Designing a nanobody against ferrous iron transport protein A

The site on ferrous iron transport protein A from Betaproteobacteria posed a mixed chemical problem. A proline-rich loop and exposed methionine and phenylalanine side chains offered nonpolar surface, but covering it meant accommodating the serines, glutamines and glutamates nearby. All structures and binding outcomes here were computed, and none came from an assay.

Target sequence: MKSPAHLQTNPSLPTQPVFPLSMASEGARVRVVSFVNGGAFNRRLTEIGINIGAELIVRQCQCGGMVLMRGNARIAIGFGMAHKIAVSPVEP

Starting nanobody: QVQLVESGGGLVQAGGSLRLSCAASRRTSNIVVMAWFRQAPGKEREFVAKIEWEDDSTTYGDSVKGRFTISRDKGKNTVYLQMDSLKPEDTAVYYCAALDKLIIGGGLRYEFYWGQGTQVTVSS

Folding the sequences together gives this model.
Amino acid sequence: MKSPAHLQTNPSLPTQPVFPLSMASEGARVRVVSFVNGGAFNRRLTEIGINIGAELIVRQCQCGGMVLMRGNARIAIGFGMAHKIAVSPVEP
Amino acid sequence: QVQLVESGGGLVQAGGSLRLSCAASRRTSNIVVMAWFRQAPGKEREFVAKIEWEDDSTTYGDSVKGRFTISRDKGKNTVYLQMDSLKPEDTAVYYCAALDKLIIGGGLRYEFYWGQGTQVTVSS
Repeated sequence: MKSPAHLQTNPSLPTQPVFPLSMASEGARVRVVSFVNGGAFNRRLTEIGINIGAELIVRQCQCGGMVLMRGNARIAIGFGMAHKIAVSPVEP
Repeated sequence: QVQLVESGGGLVQAGGSLRLSCAASRRTSNIVVMAWFRQAPGKEREFVAKIEWEDDSTTYGDSVKGRFTISRDKGKNTVYLQMDSLKPEDTAVYYCAALDKLIIGGGLRYEFYWGQGTQVTVSS
């Protein structure tokens, strides 16, 4: 069931959508909003530097996965994990 | 507001082929990327393929690489998914998704849309 709120834009205030990290283009800057699965998944991602509020830059999209930058750290993840990470765009 | 309309789903025998289409209902936005996802009964929605609008770069999920091909028609804001060598495991509702980018009053704004989905059923 889709949340009604994620489809709304406020005409007087710009809103940023939330979408799966797997949709992010090479070069995009995004912020982690939430994870589709909680608990152990969240802990594993946080341990590698992908926590709620983290800003990531997509360096590469490859077959099977993505290479991300968190600050100076390079993080590789598969699309199975990337799909479960909800992000929003960050303006430069 | 953009609406995404999928078509081309149906019933097909294993080993067969289908071609899905997804069209944006309006041409007023700048598409950044379009993608296909799928959701089989009792499973989470999973990434299938995406295509970058600017340079036609394509990316595929592991389970479909070599069998599925994503492509697009620049003039129609339409993305396609050619599905070959279909297996019963490919049975799912297939969803189109789009990320658009707009510049409004000097600010950058994104919009993201899901389609309503089209059923693909692969019989053995």

Residues are numbered sequentially along each chain, without an antibody numbering scheme. Every edit was made in the binder, on the running best, which at first was the starting nanobody.

1. With Glu52→Tyr/Glu111→Asp in place, the target was predicted to be engaged far worse than by the running best. No reliable pose emerged. Glu52 in CDR2 had hydrogen-bonded to target Ser25, whereas Glu111 in CDR3 had only grazed target Pro17. A bulky ring may have suited that polar spot poorly, but the edits were not separated.

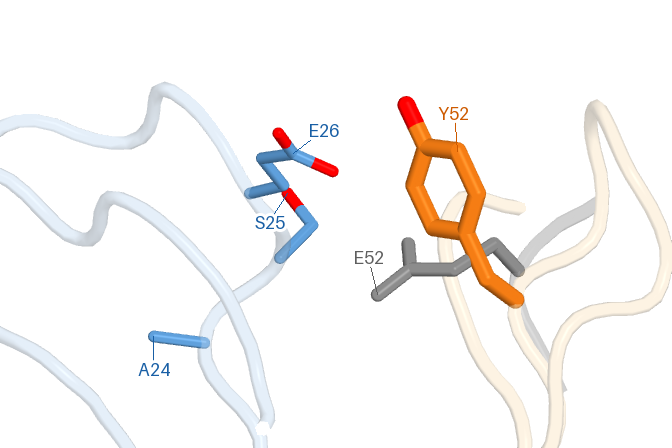
Glu52→Tyr near target Ala24, Ser25 and Glu26, with the old side chain gray, the new one orange and target residues blue. Here and below, any dashes link polar atoms that lie close in one sampled model; the text counts only contacts that most of the models share.

2. When introduced into this binder, Val33→Met/Leu108→Asn greatly impaired predicted binding. Val33 in CDR1 had rested against target Met23, and Leu108 in CDR3 against target Glu91. The longer methionine might have crowded Met23, though without a dependable pose neither new side chain could be judged.

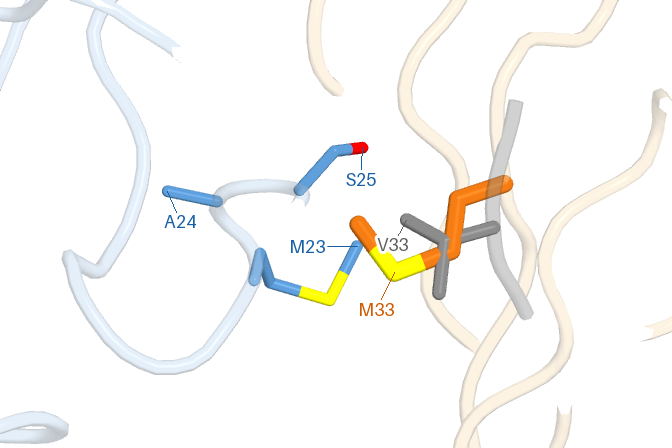
Val33→Met beside target Met23, Ala24 and Ser25.

3. For the Leu99→Val/Phe112→Ser mutant, computed binding was far weaker than that of the running best, and the complex could not be modelled with confidence. In CDR3, Leu99 had lain against target Phe19, while Phe112 had spanned target Pro17, Phe19, Pro20 and Met23. Shrinking both, and making one polar, probably left this hydrophobic patch poorly covered.

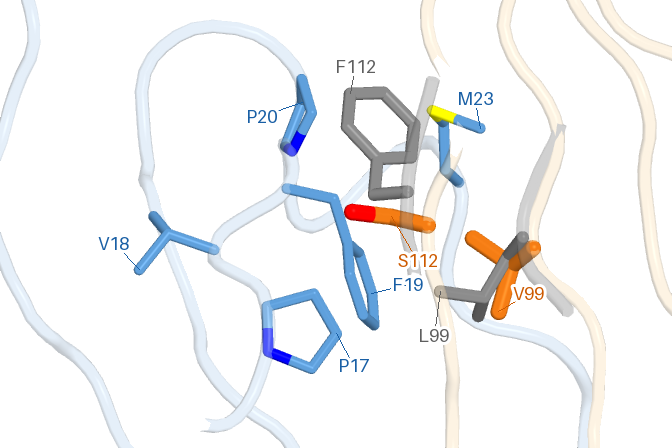
Leu99→Val/Phe112→Ser with target Pro17, Phe19, Pro20 and Met23.

4. With Leu108→Ile/Tyr110→His, the target was expected to be engaged about as well as by the running best, which was retained. Ile108 lost the contact with target Glu91. His110 in CDR3 kept the tyrosine's packing against target Pro17 and Pro89 and hydrogen-bonded to target Gln16, suggesting that another flat ring could serve against the prolines.

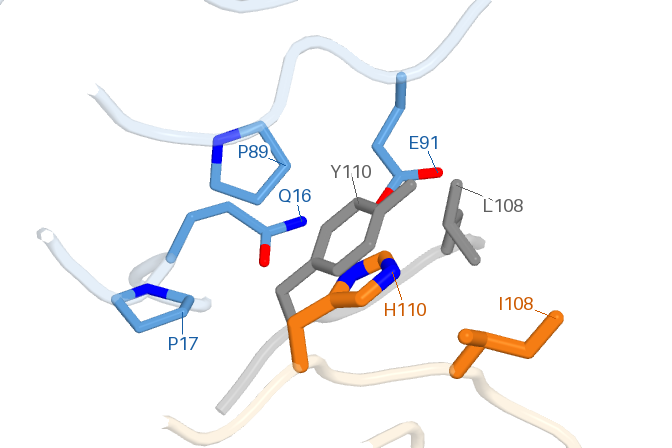
Leu108→Ile/Tyr110→His with target Gln16, Pro17, Pro89 and Glu91.

5. The edit Thr59→Leu improved predicted binding to the target. Thr59 in CDR2 had touched target Phe79, and leucine kept that contact while reaching target Cys61 and Gln62. A longer, nonpolar side chain plausibly made a better partner for the exposed phenyl ring. Leu59 was carried forward.

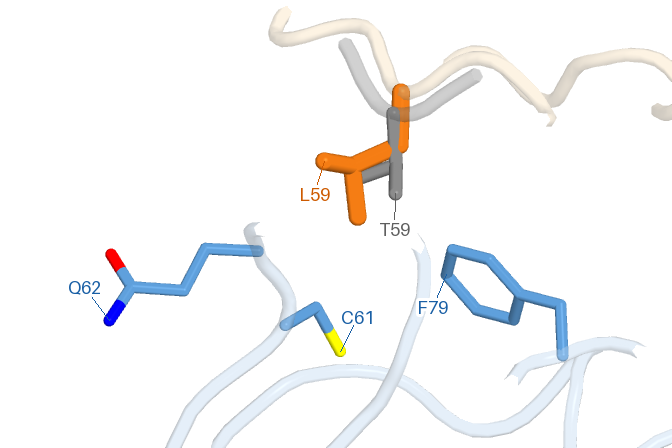
Thr59→Leu beside target Cys61, Gln62 and Phe79.

6. The Tyr110→Phe/Phe112→Trp mutant was predicted to bind far more weakly than the running best. No trustworthy pose replaced the one in which Tyr110 had met target Pro17, Pro89 and the backbone of Gln16, and Phe112 had covered the hydrophobic patch. Both positions stayed aromatic, so aromaticity alone was insufficient. The indole may have been too large, although the lost hydroxyl could also have mattered.

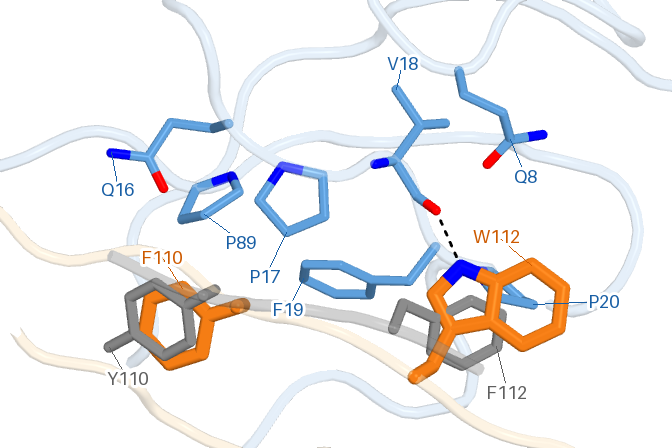
Tyr110→Phe/Phe112→Trp with target Gln16, Pro17, Phe19, Pro20 and Pro89.

7. With Ala98→Lys/Leu99→Tyr in CDR3, modelled engagement of the target was far worse than for the running best. Lys98 only skimmed target Met23, as alanine had, and Tyr99 still met target Phe19. However, the binder shifted, perhaps to accommodate the added bulk. Its Lys50 gained a hydrogen bond to target Gln60, but Leu59 left target Cys61, and Leu108 and Tyr110 lost their backbone hydrogen bonds with target Gln16.

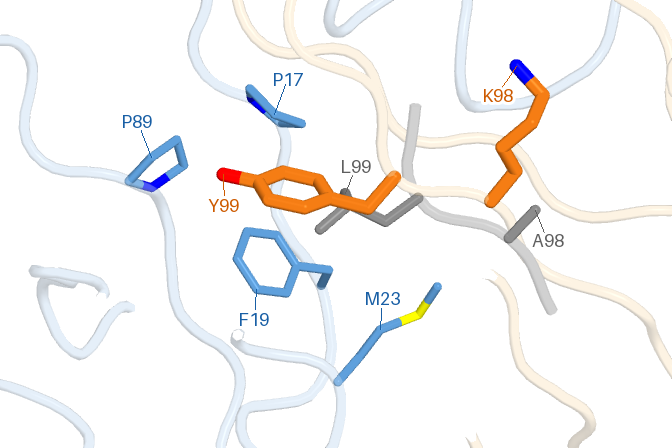
Ala98→Lys/Leu99→Tyr with target Pro17, Phe19 and Met23.

8. Introducing Val32→Asp/Asp55→Arg improved computed binding. Val32 in CDR1 had hardly reached target Ser25, whereas aspartate hydrogen-bonded to it. Asp55 in CDR2 had made no lasting contact, whereas arginine lay against target Glu26, a better match in charge. Binder Glu52 traded its hydrogen bond with Ser25 for bonds to target Gln60 and the Glu26 backbone, Val33 gained contact with Ser25, and Leu59 lost Cys61. Either edit could have driven the gain, and both were carried forward.

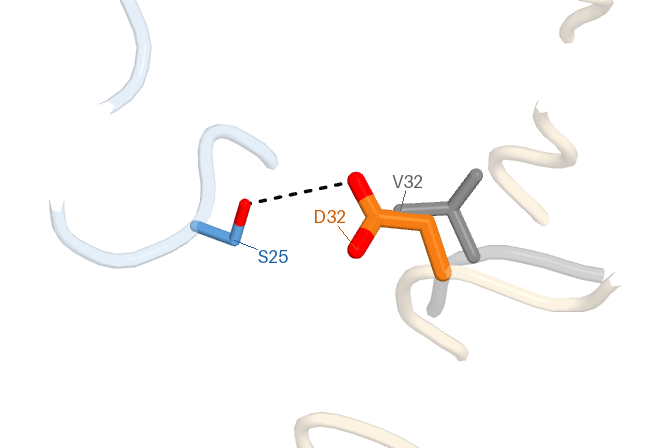
Val32→Asp beside target Ser25.

9. For Leu99→Val/Tyr110→Asp, predicted binding was weaker than that of the running best. Val99 kept target Phe19 and added Met23, and Asp110 still touched target Pro17 and Pro89. Yet backbone hydrogen bonds disappeared between binder residues 108 and 110 and target Gln16, and between framework Arg45 and target His83. A small carboxylate was probably a poor substitute for a ring against prolines, though the valine may have contributed.

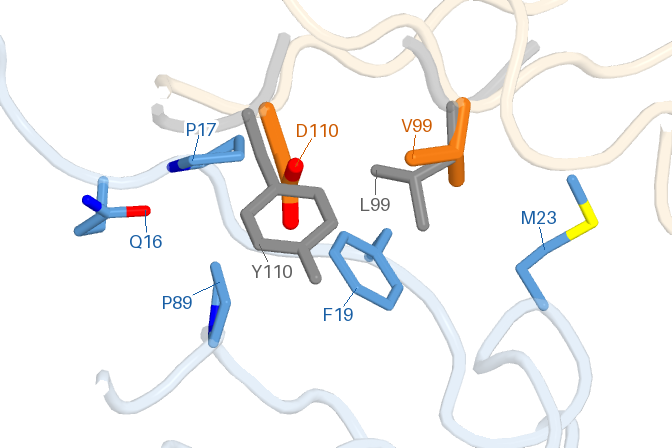
Leu99→Val/Tyr110→Asp with target Gln16, Pro17, Phe19, Met23 and Pro89.

10. With Lys50→His/Arg109→Val, the target was predicted to be engaged worse than by the running best. Lys50 in CDR2 had hydrogen-bonded to the backbone of target Ser22 and Ala24 and leaned on target Phe79. Histidine kept only the Ser22 bond, plausibly because it lacked lysine's reach. In CDR3, Arg109 had merely brushed target Pro14 and Gln16, and valine still brushed Gln16, so the clearer loss lay at position 50.

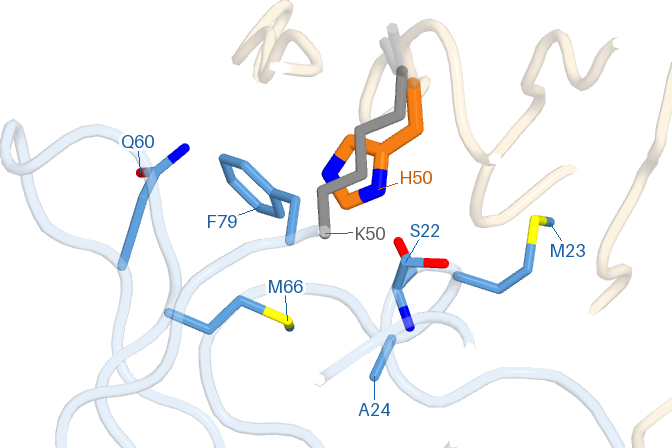
Lys50→His with target Ser22, Ala24, Gln60 and Phe79.

11. In this binder, Val33→Tyr/Tyr110→Gln severely impaired predicted binding and left the pose uncertain. Val33 had fitted against target Met23 and Ser25, where tyrosine may have been too bulky. Glutamine also removed the ring that had faced target Pro17 and Pro89, so either edit could have been responsible.

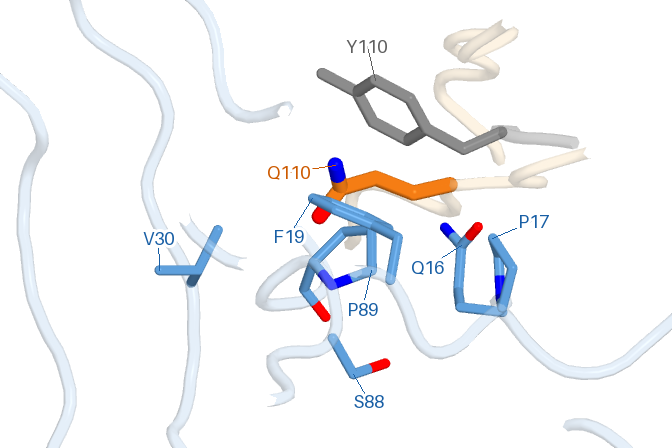
Tyr110→Gln, laid onto the earlier design's pose, with target Gln16, Pro17 and Pro89.

12. Binding of the Val33→Ile/Arg55→Tyr mutant was computed to be far weaker than that of the running best. Ile33 kept valine's contacts with target Met23 and Ser25, but Tyr55 lost arginine's contact with target Glu26. Binder Glu52 and Leu59 both let go of target Gln60, with Leu59 meeting Cys61 and Gln62 instead. Removing the positive charge or slightly crowding Met23 might have unsettled CDR2, although the contacts did not fully explain so large a drop.

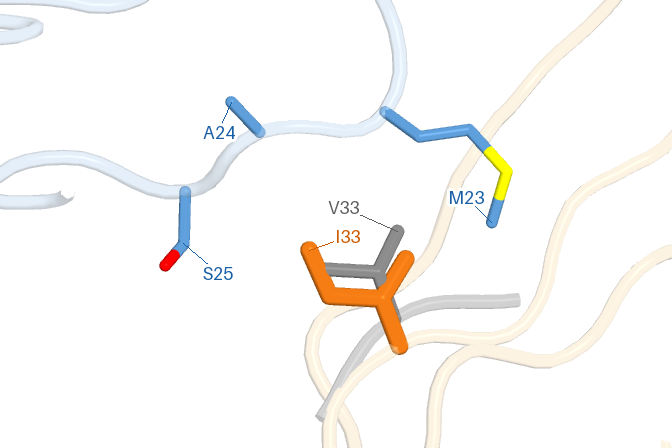
Val33→Ile beside target Met23, Ala24 and Ser25.

13. With Thr58→Ala/Gly107→Tyr in place, the target was expected to be engaged better than by the running best. Position 58 in CDR2 made no steady contact before or after. Tyr107 in CDR3 lightly touched target Leu13 and Glu91, which glycine had not reached, while Arg55 lost its packing against target Glu26. These contacts did little to explain the gain, which might have reflected altered loop shape. Both edits were carried forward.

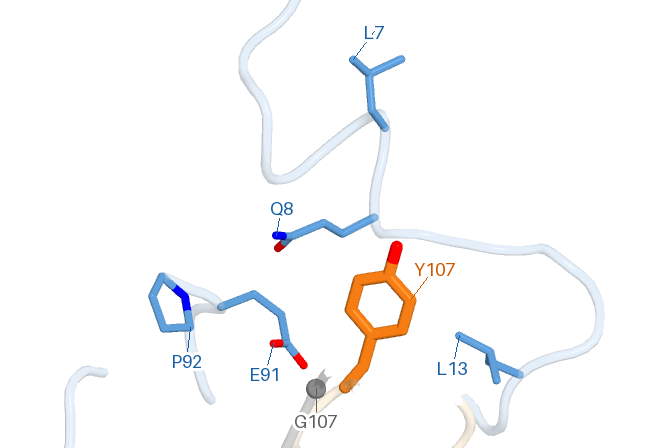
Gly107→Tyr near target Leu13, Glu91 and Pro92.

14. Introducing Arg55→Ser/Leu99→Glu sharply impaired predicted binding, and no convincing pose was found. In the running best, Arg55 had formed a salt bridge with target Glu26, and Leu99 had covered target Phe19. Serine could not supply that charge, and glutamate brought a carboxylate to a nonpolar surface, so both edits were plausible causes.

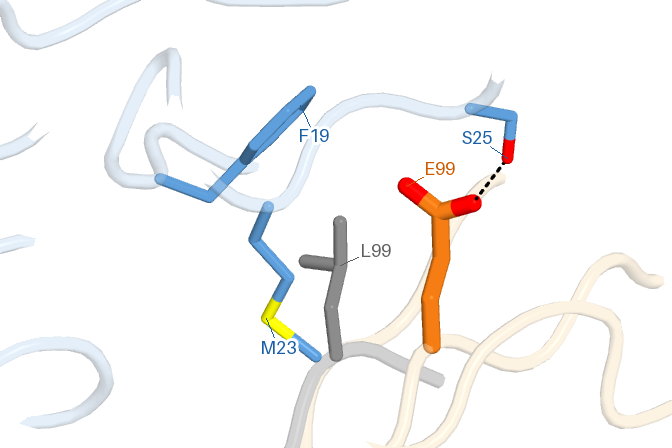
Leu99→Glu with target Phe19, Met23 and Ser25.

15. For Ala35→Leu, modelled binding was far weaker than that of the running best. Leu35 in CDR1 touched target Met23, as alanine had, and Leu108 gained contact with target Glu91. However, Lys50 lost target Phe79 and framework Trp114 lost target Pro20. Because this edit stood alone, it gave the clearest hint that space around Met23 was limited, with the larger side chain probably wedging neighboring surfaces apart.

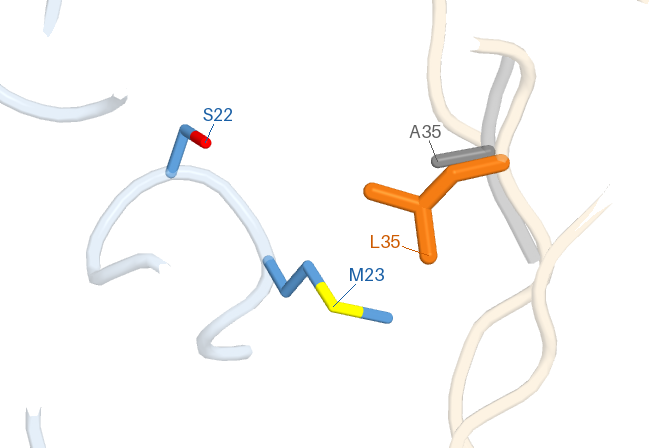
Ala35→Leu beside target Ser22 and Met23.

16. With Arg109→Ile, the target was predicted to be engaged about as well as by the running best, which was retained. Arg109 had by then hydrogen-bonded to the backbone of target Pro14, lain against Gln16 and formed a salt bridge with Glu91. Isoleucine only grazed Gln16. These peripheral interactions apparently added little, perhaps because water competed for them, which also pointed to Lys50→His as the likelier liability in mutant 10.

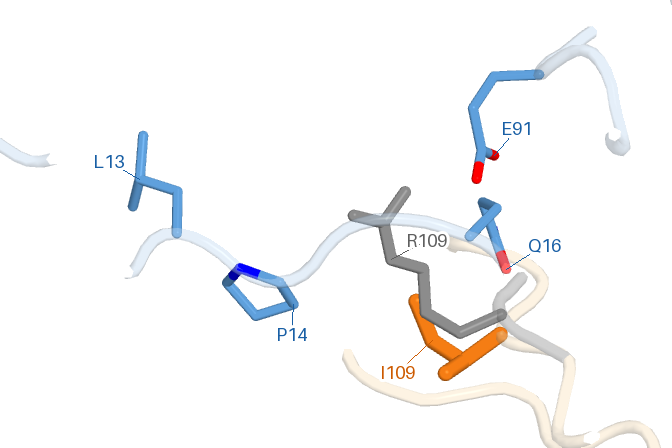
Arg109→Ile with target Pro14, Gln16 and Glu91.

The best design overall was mutant 13, carrying Val32→Asp/Asp55→Arg/Thr58→Ala/Thr59→Leu/Gly107→Tyr. It was predicted to bind far better than the starting nanobody, with a confidently modelled interface.

Final sequence: QVQLVESGGGLVQAGGSLRLSCAASRRTSNIDVMAWFRQAPGKEREFVAKIEWERDSALYGDSVKGRFTISRDKGKNTVYLQMDSLKPEDTAVYYCAALDKLIIGGYLRYEFYWGQGTQVTVSS

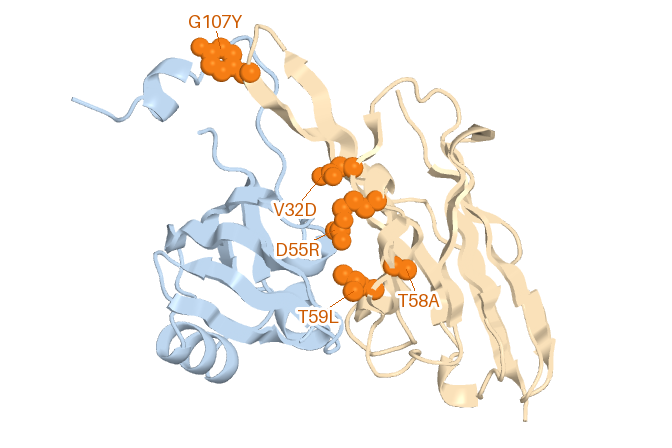
The final complex, with the target pale blue, the binder pale orange and side chains that differ from the start as orange spheres.

The predictions favored a closely fitted nonpolar core over target Pro17, Phe19, Pro20 and Met23. The binder supplied it with small side chains at Val33, Ala35 and Ala97, an aliphatic Leu99, and the rings of Phe37, Phe112 and Trp114. A tyrosine or histidine ring at 110 suited target Pro17 and Pro89, and leucine at 59 joined framework Phe47 against target Phe79.

Around that core, the models favored the long Lys50 reaching the target backbone at Ser22 and Ala24, and Asp32 together with Arg55 facing target Ser25 and Glu26. Ala58 and Tyr107 helped as a pair for unclear reasons, while positions 108 and 109 tolerated isoleucine. The predictions argued most directly against added bulk at 35. With less certainty, since those edits came in pairs, they also argued against enlarging 33, replacing Lys50, Glu52, Leu99 or Phe112, removing the charge at 55, or losing the ring at 110.